Scientist: The target is a bacterial cytidyltransferase-like domain-containing protein: MRTVFTNGCFEILHAGHIALLREAARRGHRLVVGLNSDESVLLLKGVGHPLQPVEARKFALESIRYVDEVVVFDEMRVTRLLLELRPNVWVKGGDYTPETLNKSEVAAAKQVGAEIVIVPKVFNVHTSDIMHKLMLTV

The starting antibody Fv, numbered sequentially along each chain, is: VH: EVQLQQSGADLVKPGASVKLSCTASGFSLGLHYVHWVKQRPEQGLEWIGRILHILGTAKYDPKFQGKATITTDTSSNTAYLQLSSLTSEDTAVYYCASANVEYDYAMNYWGQGTSVTVSS VL: DIQMTQSPASLSASVGETVTITCRASGNIAFELAWYQQKQGKSPQLLVYSGDDLEDGVPSRFSGSGSGTQYSLKINSLQPEDFGSYYCQHYFGYPPTFGGGTKLEIK

Predicted starting complex, target first:
Amino acid sequence: MRTVFTNGCFEILHAGHIALLREAARRGHRLVVGLNSDESVLLLKGVGHPLQPVEARKFALESIRYVDEVVVFDEMRVTRLLLELRPNVWVKGGDYTPETLNKSEVAAAKQVGAEIVIVPKVFNVHTSDIMHKLMLTV
Amino acid sequence: EVQLQQSGADLVKPGASVKLSCTASGFSLGLHYVHWVKQRPEQGLEWIGRILHILGTAKYDPKFQGKATITTDTSSNTAYLQLSSLTSEDTAVYYCASANVEYDYAMNYWGQGTSVTVSS
Amino acid sequence: DIQMTQSPASLSASVGETVTITCRASGNIAFELAWYQQKQGKSPQLLVYSGDDLEDGVPSRFSGSGSGTQYSLKINSLQPEDFGSYYCQHYFGYPPTFGGGTKLEIK
């Protein structure tokens, strides 16, 4: 049984997120998604975030056919989840490079023997771009 | 100048309560955690708890549950530590320290410390 | 809870010597470790975060190292201002605990 893990804020689900989740699910038998809590998102992105509460973000993720489980976390990063879940694959989105990955998360992934996979972007879509375009239509 | 300024020394009686303050100047506590740390005479550092200033949510070491209460006042850029039911074991210097993402949430700014003495 | 075991508890050294202080965690803390210096009568000051990153303004003679459960602070070519107490602390999860401290004294 191969478990795949990916994580993010998922503030407004869009095609880029769905493409990432599909590619992550393809790399194993079970996809677990780590979801930043409201406090965690606030610390990462600042005032005004999250754009949706964790309950709504979790509900949306659980409705995606590729997602088998969603685990909410309060930390700034998934180091603890990586050590506890011991996934076979840790998938990151294409905005990351090996050099921009967090040292603590990489060490955890290596310790549990997780393969680190950076998935190329299929759709160039970001939540911030969507928000900007919405402001222009008002 | 970035600074955490703590309230002055207290001499208190057993069974009383004390409330210590920690005010930031030169920066906003906003998205900072404010930690409280205890140091008994000639002893090491002991983590009491922390509060996320903007949300007012606090967490504590289990052994300080019921002893310590950490609060914040965003309008005054100040965090507080209240210690209740004081005993001689509470005689210590109490430090506040702030942490944010800049230093990986390590405690990078420290107050000067507040001495609390519980006398019988 | 993760406990930190710091050694040695005290250390005597001369100006110009190199010393190493060690912390062992009871579980993997994956670089989420800081080192603090506390001079006599002063508040602690951050030296190292993330296991091996120096805070701004800390002299390069200080260095952190380690991984997993074992971490070290090395001070090259000790200066008079380096004497005092040193503490490690993990911030991996909850609660973040301190090591017992190392008192560094002039020989």
């Amino acid at each position: 049984m191969r478990t795949v893990f990916t994580n993010g804020c998922f503030e407004i689900l869009h095609a880029g997120h769905i493409a990432l989740l599909r590619e992550a699910a393809r790399r194993g038998h079970r996809l677990v998604v780590g979801l930043n809590s409201d406090e965690s998102v606030l610390l990462l992105k600042g005032v005004g975030h999250p754009l949706q509460p964790v309950e709504a973000r979790k509900f949306a993720l659980e409705s995606i056919r590729y997602v088998d489980e969603v685990v909410v976390f309060d930390e700034m990063r998934v180091t603890r989840l990586l050590l506890e879940l011991r996934p076979n694959v840790w998938v990151k989105g294409g905005d990351y490079t090996p050099e921009t990955l967090n040292k603590s998360e990489v060490a955890a992934a290596k310790q549990v023997g997780a393969e680190i996979v950076i998935v190329p972007k299929v759709f160039n879509v970001h939540t911030s771009d969507i928000m900007h375009k919405l402001m222009l239509t008002v | 100048e970035v600074q955490l300024q703590q309230s002055g020394a207290d001499l208190v009686k057993p069974g009383a309560s004390v409330k210590l303050s920690c005010t930031a100047s030169g920066f906003s506590l906003g998205l900072h955690y404010v930690h409280w740390v205890k140091q008994r005479p000639e002893q090491g550092l002991e983590w009491i708890g922390r509060i996320l200033h903007i949300l007012g949510t606090a967490k504590y070491d289990p052994k300080f549950q019921g002893k310590a209460t950490i609060t914040t006042d965003t309008s005054s850029n100040t965090a507080y530590l209240q210690l209740s039911s004081l005993t001689s074991e509470d005689t210590a210097v109490y430090y506040c320290a702030s942490a944010n993402v800049e230093y990986d949430y390590a405690m990078n700014y420290w107050g000067q410390g507040t001495s609390v003495t519980v006398s019988s | 809870d993760i406990q930190m075991t710091q050694s040695p508890a005290s250390l005597s050294a001369s100006v110009g010597e190199t010393v190493t202080i060690t912390c062992r965690a009871s579980g993997n803390i994956a670089f989420e470790l800081a080192w603090y210096q506390q001079k006599q009568g002063k508040s602690p000051q951050l030296l190292v975060y993330s296991g091996d990153d120096l805070e701004d303004g800390v002299p390069s003679r200080f260095s952190g190292s380690g991984s997993g459960t074992q971490y070290s602070l090395k001070i090259n070519s000790l200066q008079p201002e380096d004497f005092g107490s040193y503490y490690c602390q993990h911030y991996f999860g909850y609660p973040p605990t301190f090591g017992g401290g190392t008192k560094l004294e002039i020989k």

Colleague: The structures are modeled, and all effects on binding are estimates, untested by experiment.

Scientist: What does H:K59R do in the heavy chain's CDR-H2?

Colleague: Predicted affinity is essentially unchanged, so the starting design remains the reference. H:Lys59 only grazes the target's Asp74, and arginine finds no lasting partner. (Target residues carry no chain prefix.)

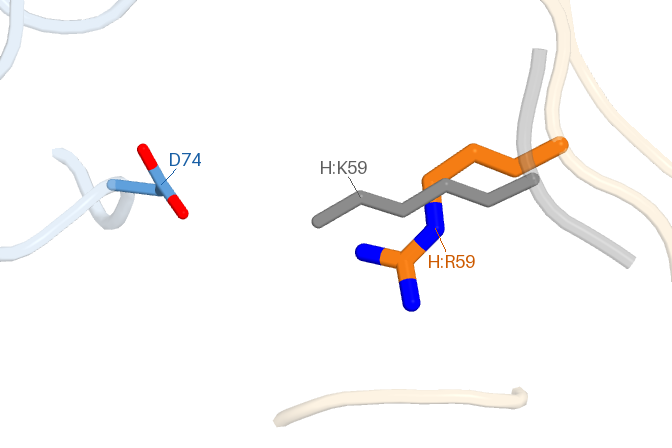
H:K59R near Asp74, with the old side chain gray, the new one orange and target residues blue. These views use one predicted model apiece and draw its polar contacts as dashes; some don't hold up in repeat predictions, and the text doesn't count them.

Scientist: And H:L52R, in the same loop?

Colleague: Predicted affinity decreases sharply. H:Leu52 rests against Glu39 and Leu43 on a target helix; with arginine, the complex cannot be modeled reliably. Despite the nearby glutamate, this spot probably needs a nonpolar side chain.

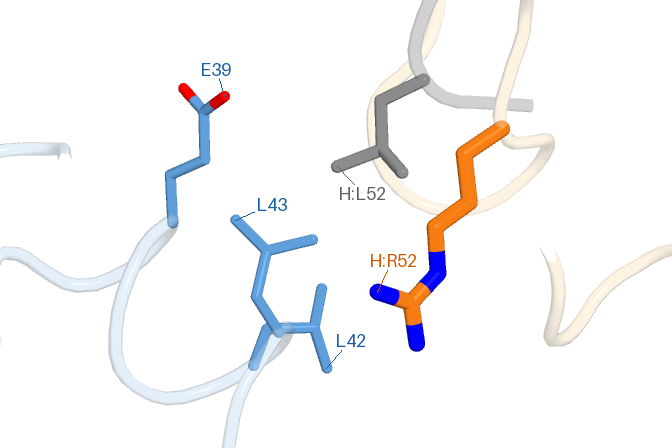
H:L52R with Glu39, Leu42 and Leu43.

Scientist: What about L:F31L, in the light chain's CDR-L1?

Colleague: The predicted effect is positive, making this the reference. Leucine keeps phenylalanine's contacts with Lys103 and Ala107. Next door, L:Glu32 settles against Thr79 and Ser104 but loses its Arg77 salt bridge and Ser104 hydrogen bond, while H:Tyr105 leaves Leu43. The smaller side chain may fit the helix better, though these mixed changes don't establish why.

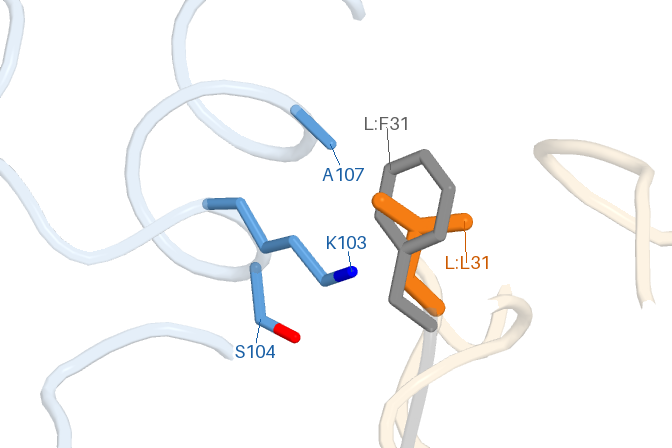
L:F31L with Lys103, Ser104 and Ala107.

Scientist: What happens with L:E32R?

Colleague: There is a large decrease in predicted affinity. L:Glu32 hydrogen-bonds to Thr79 and lies against Ser104, whereas arginine yields no dependable binding arrangement. A longer, positive side chain is plausibly unwelcome so near Arg77.

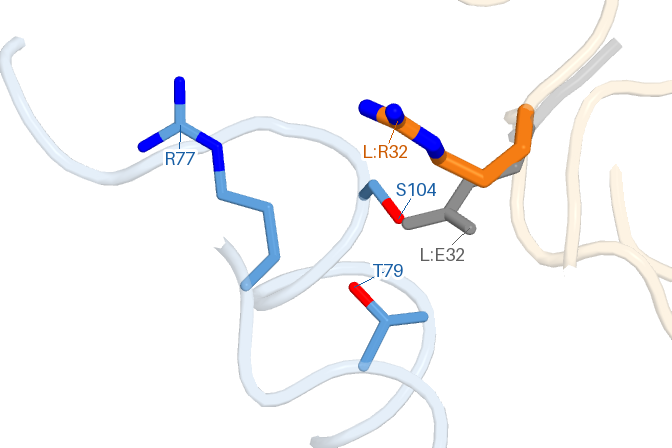
L:E32R with Arg77, Thr79 and Ser104.

Scientist: How does L:A30L fare?

Colleague: Its predicted effect is strongly negative. Leucine preserves alanine's backbone hydrogen bond to Ser104 and adds contacts with Thr79, Leu83, Ala107 and Ala108. However, L:Asn28 loses Leu83, and L:Glu32 trades packing against Thr79 for a Ser104 hydrogen bond. The extra bulk may displace the loop, so touching more of the target need not help.

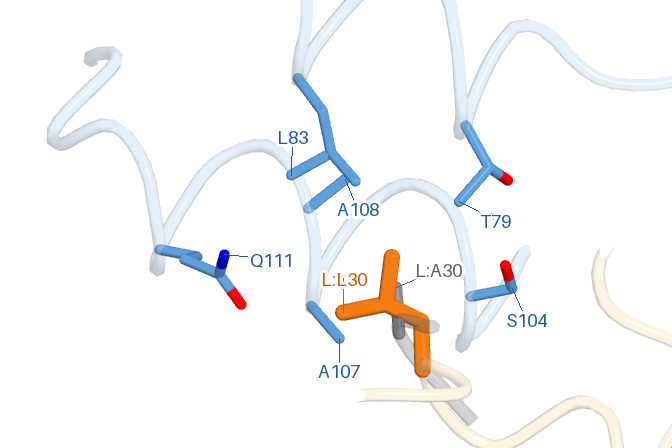
L:A30L with Thr79, Leu83, Ser104, Ala107, Ala108 and Gln111.

Scientist: And L:S50W, in CDR-L2?

Colleague: Predicted affinity decreases. Tryptophan spreads across Arg77, Lys103 and Ser104, but the backbone hydrogen bond from L:Ser50 to Lys103 disappears, as does the one between L:Asn28 and Gln111. The ring may be too large for this polar patch.

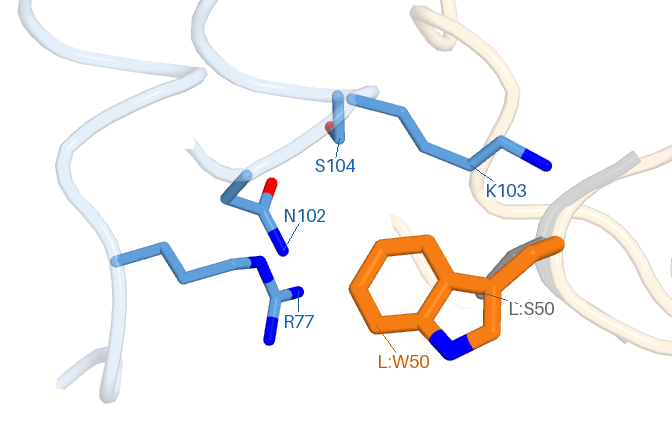
L:S50W with Arg77, Asn102, Lys103 and Ser104.

Scientist: What does H:D104E do in CDR-H3?

Colleague: The predicted effect is neutral, and the reference stands. Either acid forms a salt bridge with Arg77, suggesting that charge matters more than length. Elsewhere, H:Tyr105 regains Leu43 while L:Ser50 loses its bond to Lys103.

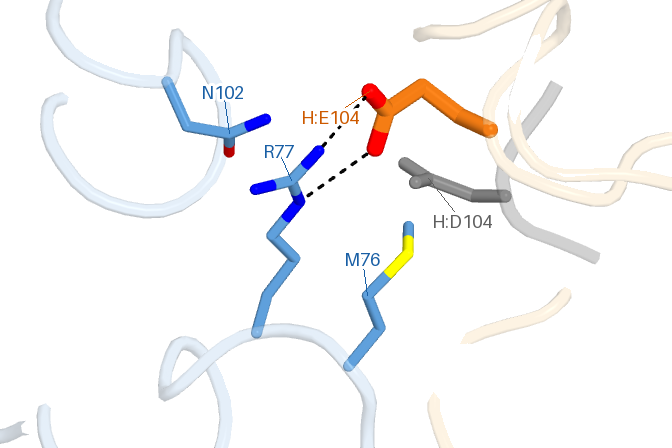
H:D104E with Met76, Arg77 and Asn102.

Scientist: And H:V101K, nearby?

Colleague: Predicted affinity holds steady, so valine stays. Lysine keeps the Met76 contact and adds a hydrogen bond to the backbone of Leu44. The cost of stripping water from its charge may cancel that gain.

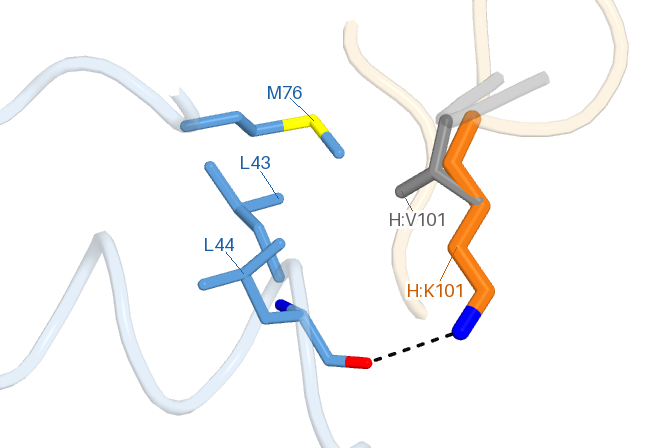
H:V101K with Leu43, Leu44 and Met76.

Scientist: What comes of L:F92L, in CDR-L3?

Colleague: Predicted affinity increases, and the mutation joins the reference. Leucine covers Thr79, Arg80 and Leu83 just as phenylalanine does, perhaps with an easier fit against the helix. Across the interface, H:Lys59 now forms a salt bridge with Asp74, which could contribute.

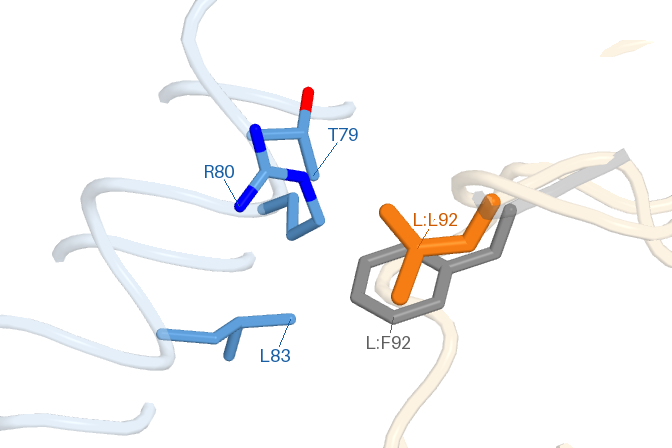
L:F92L with Thr79, Arg80 and Leu83.

Scientist: What about the combination H:L31K+H:L52F+L:A30G?

Colleague: Together they have a strongly negative predicted effect. In CDR-H1, H:Leu31 sits against Leu42 and Gly46, which lysine merely skims. H:Phe52 adds a Leu42 contact. L:Gly30 keeps the Ser104 bond but gives up the contacts alanine makes with Ala107 and Ala108 in the current reference, and L:Leu92 loses Leu83. Lost nonpolar packing may outweigh a new salt bridge from H:Arg50 to Glu39, but this round cannot single out one mutation.

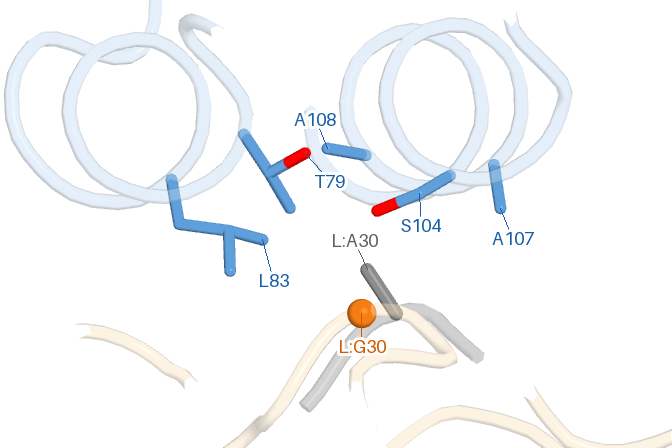
L:A30G, from this combination, with Thr79, Leu83, Ser104, Ala107 and Ala108.

Scientist: How about L:G93E?

Colleague: It leaves predicted affinity about level and is not kept. L:Gly93 only brushes Glu75 and Arg80, and glutamate lands near the like-charged Glu84. H:Arg50 pairs with Glu39 while H:Tyr105 loses a hydrogen bond to the Met76 backbone, so gains and losses may balance.

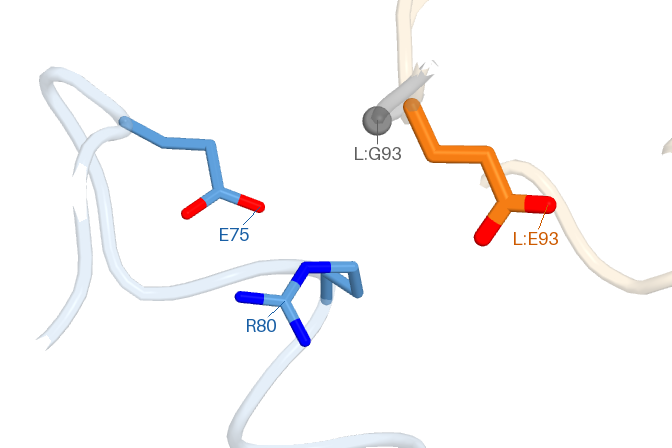
L:G93E with Glu75 and Arg80.

Scientist: And H:L52F alone?

Colleague: The predicted effect is negligible, so the reference is unchanged. The ring retains Glu39 and Leu43 and reaches Leu42, while H:Tyr105 recovers Leu43 and L:Glu32 its Arg77 salt bridge. This suggests the earlier combination suffered from its other mutations or their interplay.

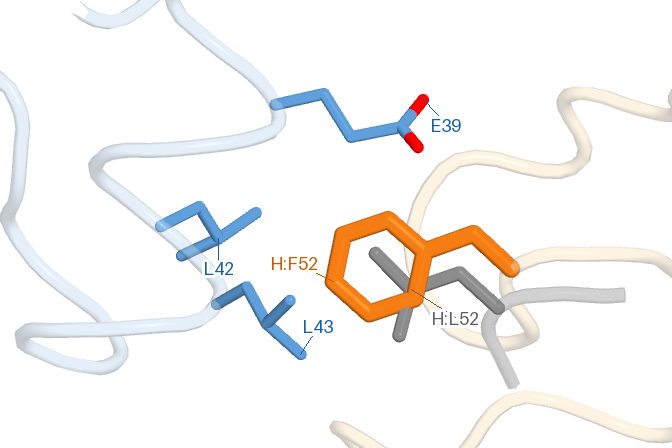
H:L52F on its own, with Glu39, Leu42 and Leu43.

Scientist: What does H:L52F+H:D104E+H:Y105L give?

Colleague: An increase in predicted affinity, and all three enter the reference. H:Phe52 again reaches Leu42, H:Glu104 keeps the Arg77 salt bridge, and H:Arg50 pairs with Glu39. H:Leu105 gives up tyrosine's hydrogen bond to the Met76 backbone but contacts both Leu43 and Met76, a nonpolar patch that should suit it. The first two mutations are neutral individually, but H:Y105L is not tested alone, so the credit belongs to the combination.

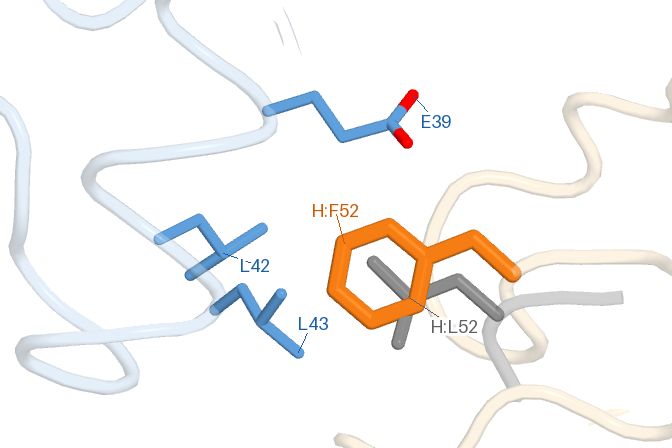
H:L52F, from this combination, with Glu39, Leu42 and Leu43.

Scientist: And H:L31Y+L:A30T+L:L92N?

Colleague: Predicted affinity decreases greatly, and no credible complex emerges. In the reference, H:Leu31 meets Leu42 and Gly46, L:Ala30 meets Ala107 and Ala108, and L:Leu92 meets Thr79, Arg80 and Leu83. Added bulk or polarity could disturb any of these sites, and their effects cannot be separated.

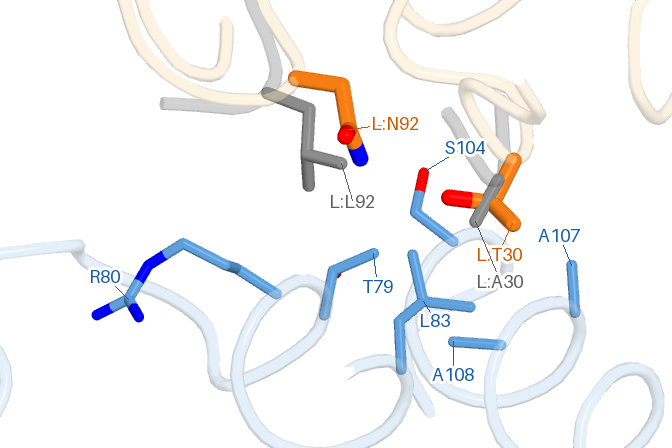
L:A30T and L:L92N with Thr79, Arg80, Leu83, Ser104, Ala107 and Ala108.

Scientist: How does H:F52W+L:N28L+L:A30G turn out?

Colleague: The predicted effect is heavily negative. Tryptophan touches the same residues as phenylalanine. L:Leu28 stays against Leu83 and Gln111 but cannot make asparagine's hydrogen bond to Gln111. L:Gly30 again loses Ala107 and Ala108, and H:Leu105 comes away from Leu43 and Met76. Glycine appears in two poorly faring combinations, which makes it suspect without proving it responsible.

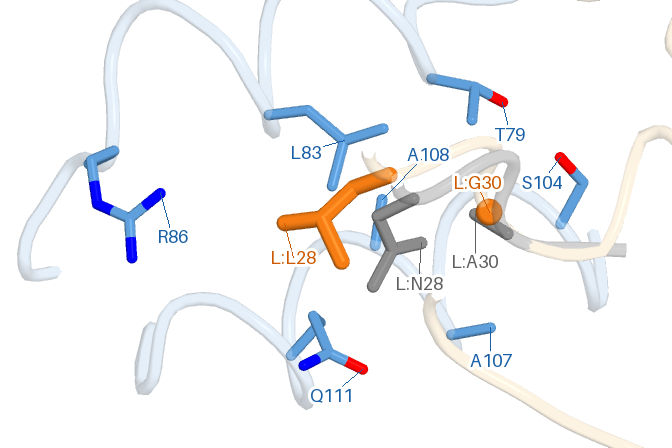
L:A30G and L:N28L with Thr79, Leu83, Arg86, Ser104, Ala107, Ala108 and Gln111.

Scientist: What about H:R50N+L:N28K+L:S50A?

Colleague: Here predicted affinity decreases. H:Asn50 cannot replace arginine's salt bridge with Glu39. L:Lys28 still touches Gln111 but loses the hydrogen bond and the Leu83 contact, and H:Leu105 again leaves its patch. L:Ala50 keeps the backbone bond to Lys103, so the losses elsewhere seem likelier causes.

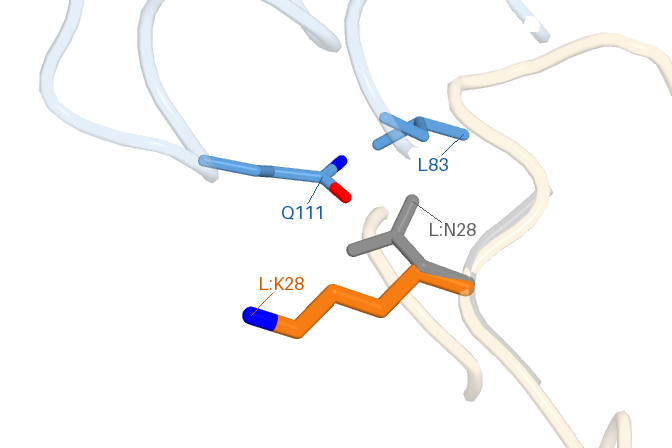
L:N28K, from this combination, with Leu83 and Gln111.

Scientist: And H:R50I+H:L105T+L:S50A?

Colleague: This set has a negative predicted effect. Isoleucine forfeits the Glu39 salt bridge, and threonine, shorter and more polar than leucine, has no steady hold on Leu43 or Met76. L:Ala50 again keeps its backbone bond, and L:Glu32 regains Arg77, apparently without making up the deficit. The individual contributions remain unresolved.

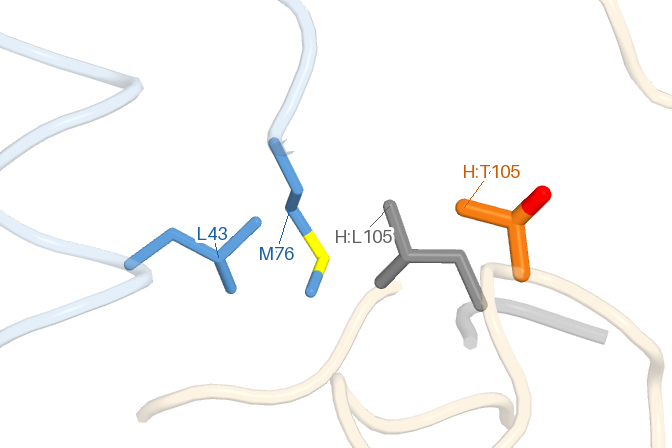
H:L105T, from this combination, with Leu43 and Met76.

Scientist: Which design comes out best overall?

Colleague: The one carrying H:L52F+H:D104E+H:Y105L+L:F31L+L:F92L, with a confidently modeled interface and a large increase in predicted affinity over the start: VH: EVQLQQSGADLVKPGASVKLSCTASGFSLGLHYVHWVKQRPEQGLEWIGRIFHILGTAKYDPKFQGKATITTDTSSNTAYLQLSSLTSEDTAVYYCASANVEYELAMNYWGQGTSVTVSS VL: DIQMTQSPASLSASVGETVTITCRASGNIALELAWYQQKQGKSPQLLVYSGDDLEDGVPSRFSGSGSGTQYSLKINSLQPEDFGSYYCQHYLGYPPTFGGGTKLEIK

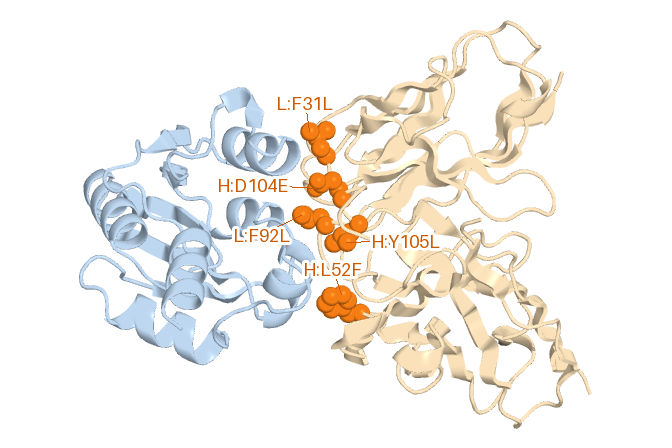
The final complex, with the target pale blue, the binder pale orange and side chains that differ from the start as orange spheres.

Scientist: So what does this target want from a binder?

Colleague: The predictions favor nonpolar side chains of moderate size, surrounded by matching charges. Leucine does better than phenylalanine at L:31, against Lys103 and Ala107, and at L:92, against Thr79, Arg80 and Leu83. The patch of Leu42, Leu43 and Met76 is covered by H:Leu31, H:Ile54, H:Leu55, H:Val101 and H:Leu105, with leucine or phenylalanine at H:52.

Around these, the favored design pairs H:Arg50 with Glu39, H:Lys59 with Asp74, an acid at H:104 with Arg77, and L:Asp52 and L:Asp53 with Lys103. Hydrogen bonds join H:Tyr33 and H:Thr57 to Glu39, L:Asn28 to Gln111, and L:Glu32 to Thr79. Several of these positions are never varied alone, so their importance is inferred from contacts.

The predictions also favor small residues where the backbone bonds to the target: alanine at L:30 and serine at L:50. They argue against bulk at those two positions, against arginine at H:52 or L:32 and, more tentatively, against glycine at L:30.